The target is a PRC-barrel domain-containing protein from Ilumatobacter, possibly just one domain of it.

Target sequence: MTMSINEIPRNPSESYTGHEVIGSDGETVGKVTDVVYDDTTNQPTWLVVKPGFLRAEHYAPVEGSYTTEDGNIVLPFDKQWLKAAPVASGDHVMDSGLQRDLVHHYGRSVD

Starting binder, a 90-residue helical minibinder: PSVEELIRAAQKLERTESRDDLMDYLEAAAEVDRRQIAAGNPDLAMSPELRRAHDELARRLKRGEPISPREIDRFLDAAEDWLERVYRNQ

The predicted pose of the binder on its target:
């Protein structure tokens, strides 16, 4: 096989979990509390973000985000857009209905 | 109202941003704050600055002034440390 072997991060949650999240307006959104992975590829697909003690956790897509040199995660939308997304359950279960709703919410279709 | 009821009121306000829920939260917060002061628990009472913020928002609500979602968001962010302290120490 001539394809390169994709290296799976040894502990990909260390790239995200606990890191600060910054919105498109440059303001702090919250912190990553969990990472949702694709069951087949073991690649991170969603971040669980908690904006604060009072706040429900919400999902943000890994797609379209980037990490700064300081480890901050930058999203292409603001805190208010995140808060309008479906609320994460306490067990962070991602079923196909929820994933479809999230993709619709963020406008991240197949393109 | 219990601390758990206060936290639920804060969470409901965060979701709904309604005038009724804001009034419910402010009333509960004031009562819990007063009880902490009366019990001699200054570390569980609001700071003077936080208390002034609660009082100002109550006055604006009474005057019929609009209170935007962004303002409620910042207000609740300012209250979170106090709310967490009272919750964890009940």
């Amino acid at each position: 096989m001539t394809m390169s072997i994709n290296e799976i991060p040894r502990n990909p949650s260390e790239s995200y979990t606990g890191h600060e999240v910054i919105g498109s307006d440059g303001e702090t959104v919250g912190k990553v509390t969990d990472v949702v992975y694709d069951d087949t590829t073991n690649q991170p697909t969603w971040l669980v973000v908690k904006p604060g003690f009072l706040r429900a956790e919400h999902y943000a897509p890994v797609e379209g985000s980037y990490t700064t040199e300081d480890g901050n995660i930058v999203l292409p939308f603001d805190k208010q857009w995140l808060k309008a997304a479906p609320v994460a359950s306490g067990d962070h279960v991602m079923d196909s209905g929820l994933q479809r709703d999230l993709v619709h919410h963020y406008g991240r279709s197949v393109d | 109202p219990s601390v758990e009821e206060l936290i639920r009121a804060a969470q409901k306000l965060e979701r709904t941003e309604s005038r009724d829920d804001l009034m419910d939260y402010l009333e509960a917060a004031a009562e819990v704050d007063r009880r902490q002061i009366a019990a001699g628990n200054p570390d569980l009472a609001m700071s003077p600055e936080l208390r002034r913020a609660h009082d100002e928002l109550a006055r604006r609500l009474k005057r019929g002034e609009p209170i935007s979602p962004r303002e409620i968001d910042r207000f609740l962010d300012a209250a979170e440390d106090w709310l967490e302290r009272v919750y964890r120490n009940q």

The target's site includes a loop carrying G52, F53, L54, R55 and A56, helical residues K79, Q80 and K83, and acidic loop residues D25 and E27. All structures and outcomes here come from computational prediction, not measurement. Replacements are always in the binder, and each candidate is built on and compared with the best design so far.

In binder helix 4, E80 hydrogen-bonds to the target's F53 and L54 backbone and pairs with R55, while E84 rests on F53. Is E80->L/E84->I likely to gain or lose affinity?

Result: Likely to lose affinity. No reliable complex emerges, perhaps because leucine cannot make the glutamate's polar bonds.

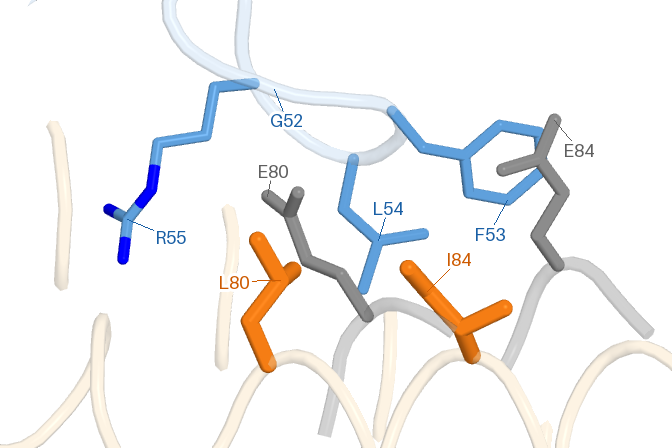
E80->L/E84->I beside target G52 to R55, with old side chains gray, new ones orange and target residues blue. Only one of the repeated predictions is pictured each time, with dashes for its possible hydrogen bonds; some don't hold up in repeat predictions, and the text doesn't count them.

Binder D77 forms salt bridges with target R55 and K79, and binder E84 and Y87 lie against target F53. What does D77->N/E84->D/Y87->W do to binding?

Result: Reduced binding is predicted, with no dependable placement. Neutralizing D77 beside two positive charges is one possible cause.

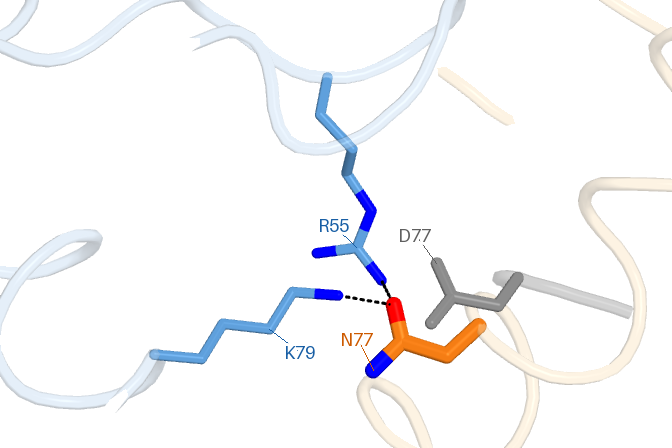
D77->N near target R55 and K79.

Does D77->Y/E84->V/Y87->V, at those same contacts with target R55, K79 and F53, strengthen the binder's hold?

Result: No, predicted binding weakens and the docking is uncertain. Losing the charge or shrinking the groups around target F53 could each matter.

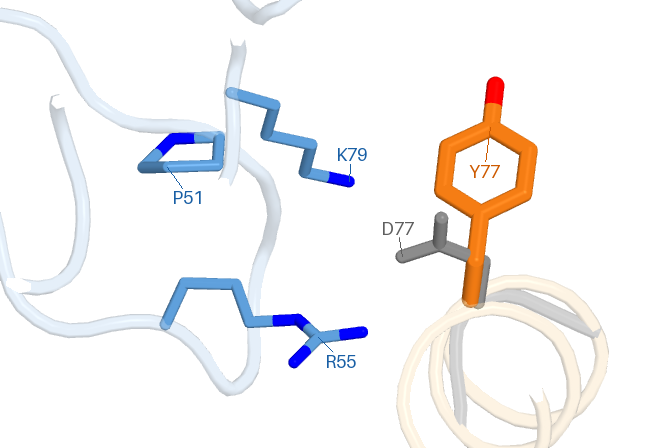
D77->Y overlaid on the earlier pose, near target P51, R55 and K79.

Binder E14, in helix 1, and D73, in helix 4, both pair with target R55 and K83, and D73 also with K79. Is E14->R/D73->E worth pursuing?

Result: No, it is predicted to bind worse and finds no clear position. The positive patch may repel arginine.

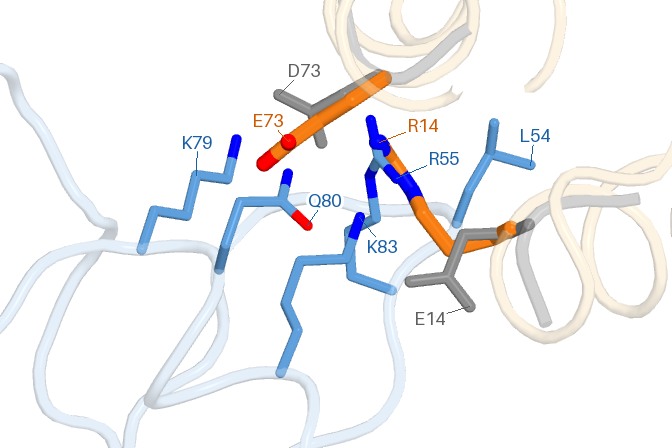
E14->R/D73->E overlaid on the earlier pose, near target R55, K79 and K83.

Binder L76 grazes target L54 and R55, next to D77's salt bridges. Should L76->M/D77->E raise or lower affinity?

Result: It probably lowers affinity, and no trustworthy complex forms. The charge is retained, so side-chain length or shape may be responsible.

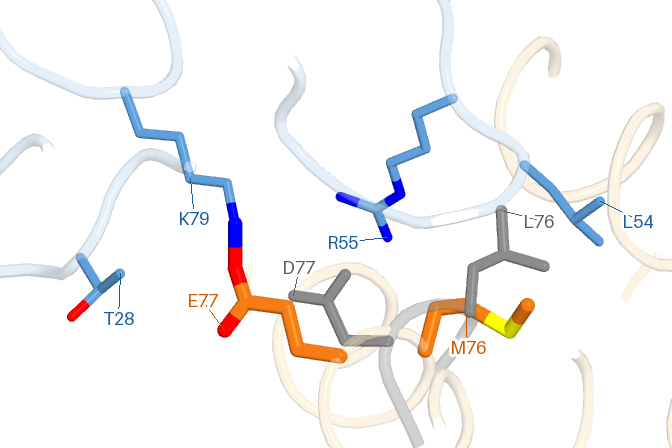
L76->M/D77->E near target T28, L54, R55 and K79.

Binder A10, in helix 1, touches target L54, while M23, in helix 2, has no stable contact. How does A10->V/M23->L affect binding?

Result: Predicted binding is about unaltered, and the starting design stays. Neither new residue engages the target steadily. The binder shifts, its D21 taking over from E14 against target R55, so gains may offset losses.

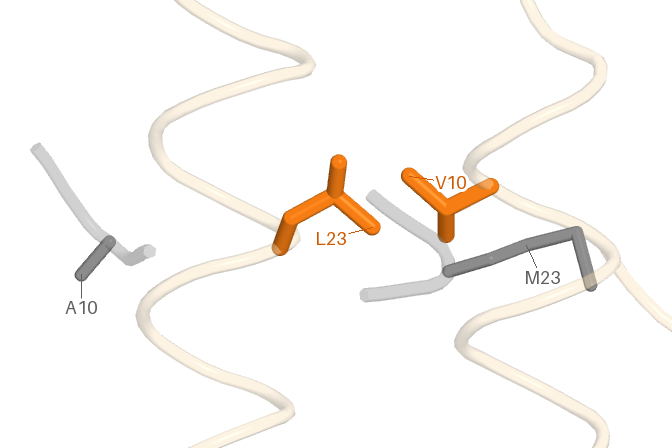
A10->V/M23->L with the old binder overlaid on the new pose and no target residue near enough to draw.

Binder E14 pairs with target R55 and K83, while E17, in a loop, and R70, in helix 4, have no lasting partners. Does E14->D/E17->D/R70->K tighten the grip?

Result: Yes, predicted binding strengthens, and all three carry forward. D14 keeps both salt bridges and adds a hydrogen bond to the target's A56 backbone. D17 pairs with target K83, and K70 with target D25. The wider charge matching plausibly helps, though no replacement is isolated.

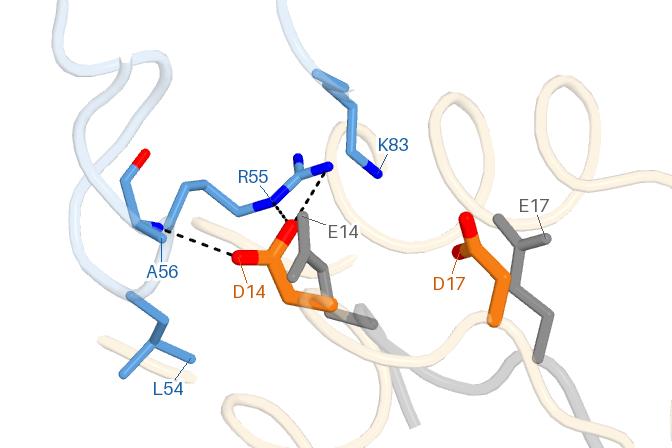
E14->D/E17->D near target L54, R55, A56 and K83.

Binder Q11, in helix 1, leans on target L54, and binder E80 hydrogen-bonds to the target's F53 backbone. Does Q11->L/E80->M merit pursuit?

Result: No, modelled binding is worse. L11 still meets target L54, and M80 lies against target L54 and R55, but the backbone bond disappears. Nonpolar contact seems a poor substitute.

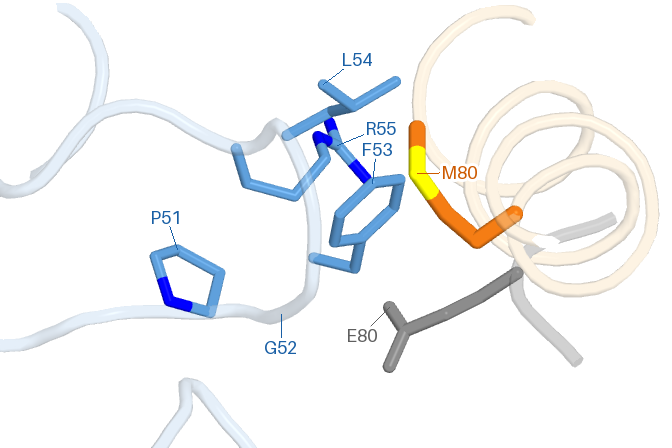
E80->M beside target P51 to R55.

Binder A10 now only brushes target L54, while D14 engages target R55, A56 and K83. Which way does affinity move with A10->L/D14->E?

Result: It likely falls. L10 nestles against target L54, but binder Q11 loses that contact. E14 trades the salt bridge with target K83 for a backbone hydrogen bond, so the longer acid may fit less well.

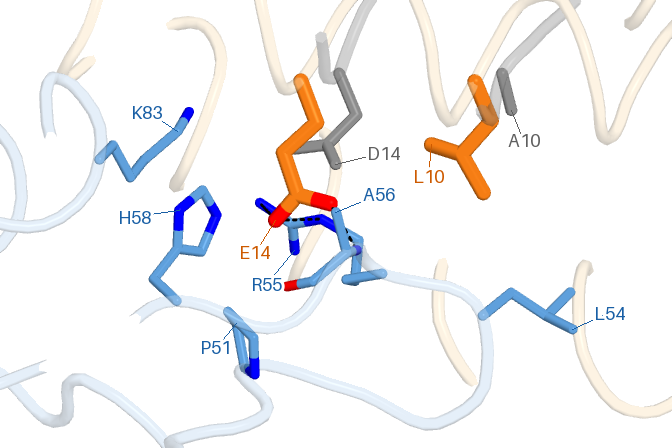
A10->L/D14->E near target L54, R55, A56 and K83.

Binder D14 pairs with target R55 and K83, and binder Y87 touches target F53. What follows for binding from D14->N/Y87->F?

Result: Greatly reduced binding is predicted, without a credible complex. Asparagine's missing charge seems a likelier cause than the lost tyrosine hydroxyl.

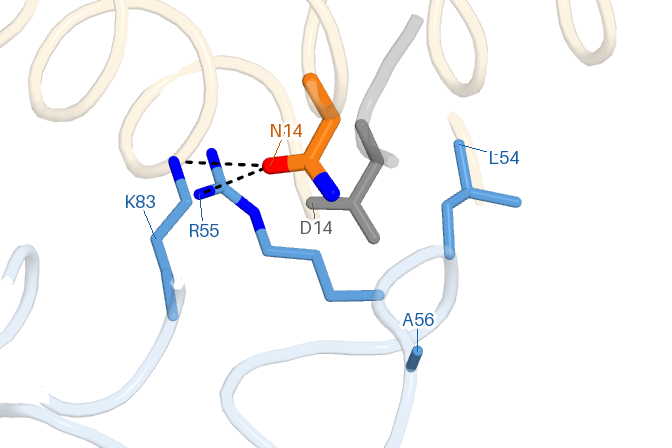
D14->N near target L54, R55, A56 and K83.

Binder D73 pairs with target R55, K79 and K83, and R88, in helix 4, skims target F53. Does D73->G/R88->G strengthen binding?

Result: No, predicted binding is far weaker and placement is unreliable. Glycine strips away side-chain contacts and may loosen the helix.

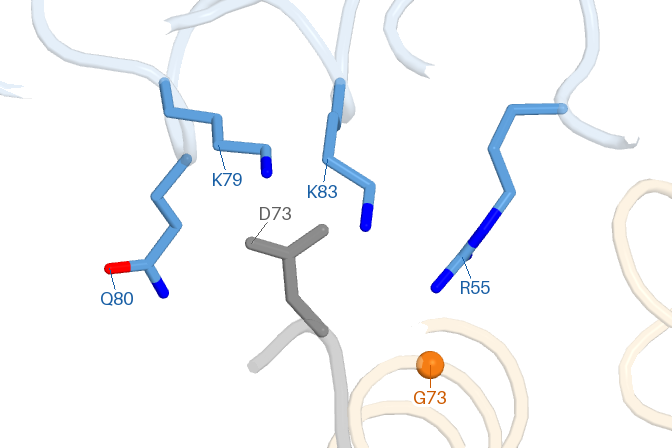
D73->G near target R55, K79, Q80 and K83.

In helix 4, binder P69 and R88 lightly touch target Q80 and F53, respectively, while D77 bridges target R55 and K79. Is P69->F/D77->Y/R88->Q worth taking further?

Result: No, it is expected to bind far worse, with no settled docking. Every candidate that changes D77 has lost ground, though always alongside other replacements.

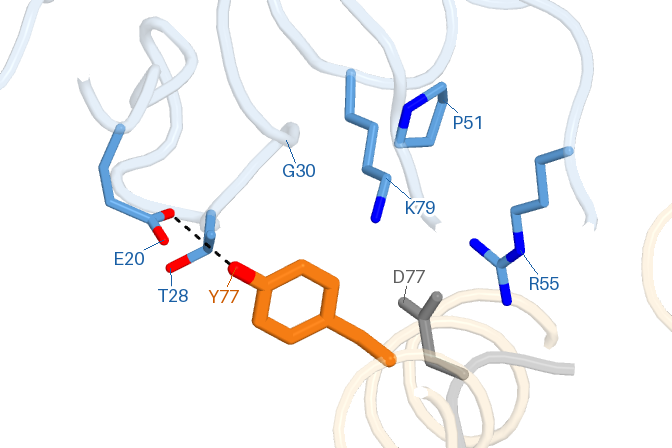
D77->Y near target T28, P51, R55 and K79.

Binder E84 and Y87 both rest on target F53. Is affinity likely to rise or fall with E84->Y/Y87->L?

Result: Likely to rise, and both carry forward. Y84 lies against target F53, which L87 only grazes. An aromatic ring at 84 may suit phenylalanine better than an acid does.

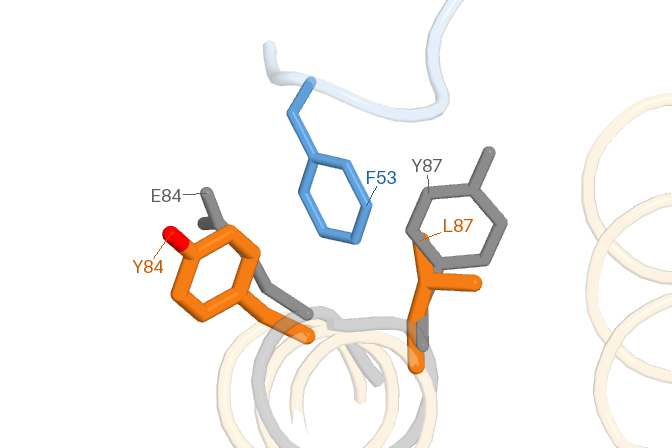
E84->Y/Y87->L beside target F53.

Binder D43, in a loop, makes no steady contact, while D73 pairs with target R55, K79 and K83. What is the binding consequence of D43->A/D73->Q?

Result: Predicted binding is sharply reduced. Q73 hydrogen-bonds to target R55 and K83, and A43 stays clear. The lost salt bridges may matter, but an indirect effect of A43 is also possible.

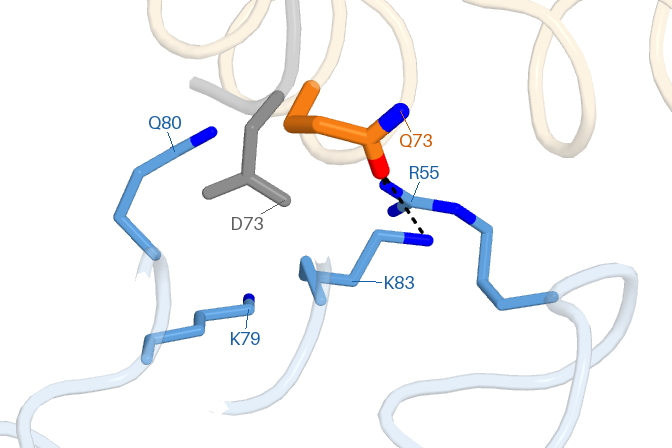
D73->Q near target R55, K79, Q80 and K83.

Binder D14 engages target R55, A56 and K83, and binder P69 brushes target Q80. Does D14->E/P69->L firm up the hold?

Result: No, modelled binding is much weaker, with no convincing complex. Glutamate at 14 again accompanies a loss, though removing proline could contribute.

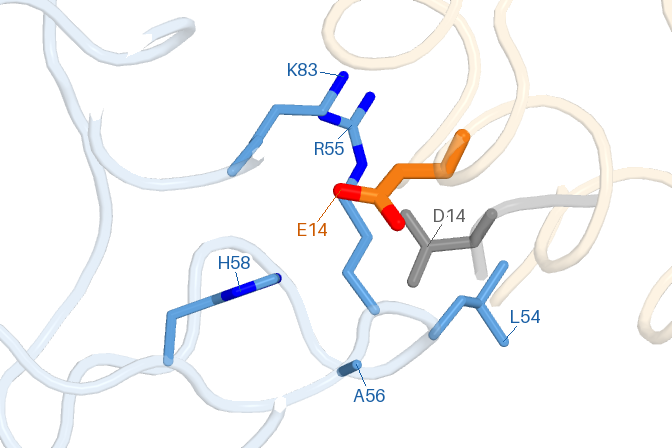
D14->E near target R55, A56, H58 and K83.

Binder E80 sits against target G52 and F53, and binder L83, also in helix 4, against target L54. Is E80->D/L83->G worth pursuing?

Result: No, it is predicted to bind far worse. D80 hydrogen-bonds to the target loop's backbone, but G83 scarcely reaches it, and binder I7 and Q11 leave target L54. Poorer cover for that leucine may explain the drop.

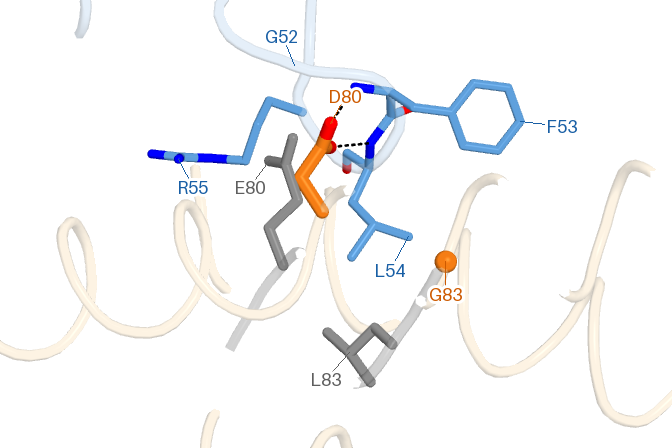
E80->D/L83->G beside target G52 to R55.

Binder A10 skims target L54, and binder D73 pairs with target R55, K79 and K83. Should A10->L/D73->Q gain or lose affinity?

Result: It likely gains affinity, and both carry forward. L10 presses on target R55, Q73 hydrogen-bonds to target R55 and K79, and binder Q11 gains a bond to the target's L54 backbone. Each replacement appeared earlier in a losing pair, so context seems to matter, and contacts alone do not explain the reversal.

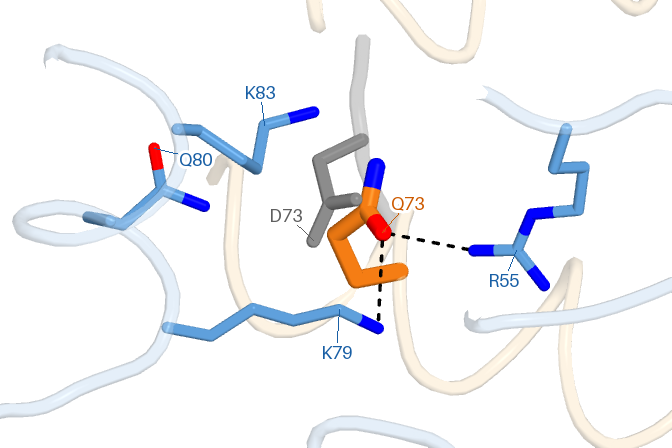
D73->Q near target R55, K79, Q80 and K83.

Binder D17 pairs with target K83, and binder E80 hydrogen-bonds to the target's F53 backbone. How does binding respond to D17->H/E80->V?

Result: A large reduction is predicted, and the docking is doubtful. Losing either acid's polar contact could account for it.

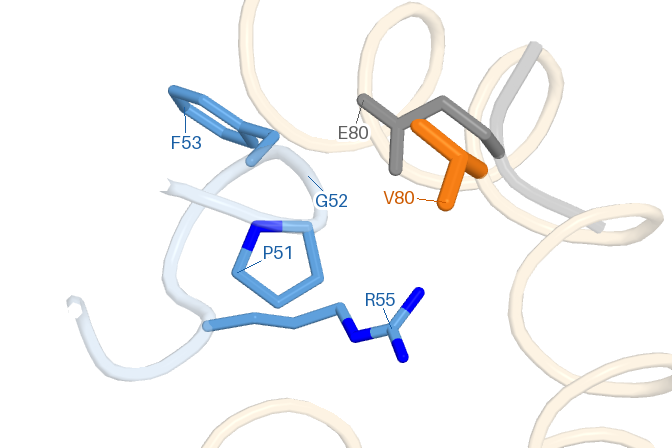
E80->V overlaid on the earlier pose, near target P51, G52, F53 and R55.

Binder D14 contacts target R55, A56 and K83, while Q73 hydrogen-bonds to target R55 and K79. Does D14->E/Q73->D strengthen the hold?

Result: No, predicted binding is far weaker, with no reliable placement. Both original residues return, and they may fit poorly with the replacements made since.

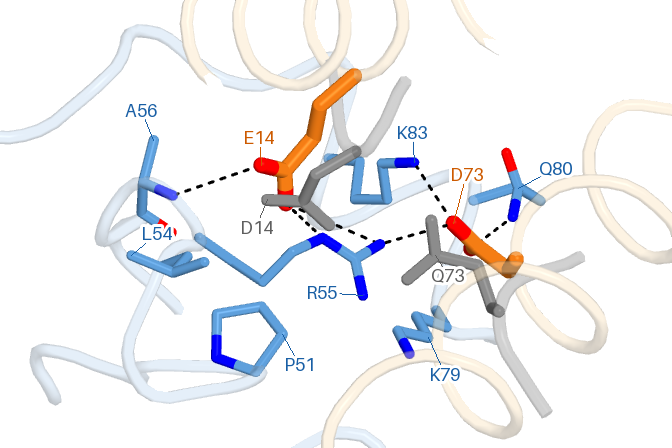
D14->E/Q73->D near target R55, A56, K79 and K83.

The best design overall carries A10->L/E14->D/E17->D/R70->K/D73->Q/E84->Y/Y87->L. Its interface is confidently modelled, and it is predicted to bind far better than the start.

Final sequence: PSVEELIRALQKLDRTDSRDDLMDYLEAAAEVDRRQIAAGNPDLAMSPELRRAHDELARRLKRGEPISPKEIQRFLDAAEDWLYRVLRNQ

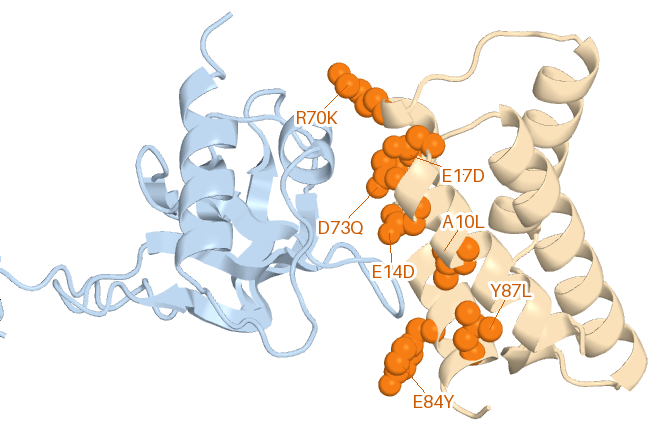
The final complex, with the target pale blue, the binder pale orange and changed side chains as orange spheres.

The predictions favor a binder whose helices 1 and 4 surround the target's F53, L54 and R55. The positive patch of target R55, K79 and K83 suits short acids at binder 14, 17 and 77, with glutamine at 73 favored when introduced alongside leucine at 10. Binder K70 and R74 supply opposite charges for target D25 and E27, and binder E80 offers an acceptor for the target loop's backbone. Target F53 and L54 suit largely nonpolar cover from binder I7, Y84 and L87, while binder L10 and L76 flank target R55.

The predictions disfavor nonpolar residues at binder 80, replacing D77, lengthening or neutralizing D14, and glycine in helix 4. Since every candidate combines replacements, these preferences are inferences from groups of changes.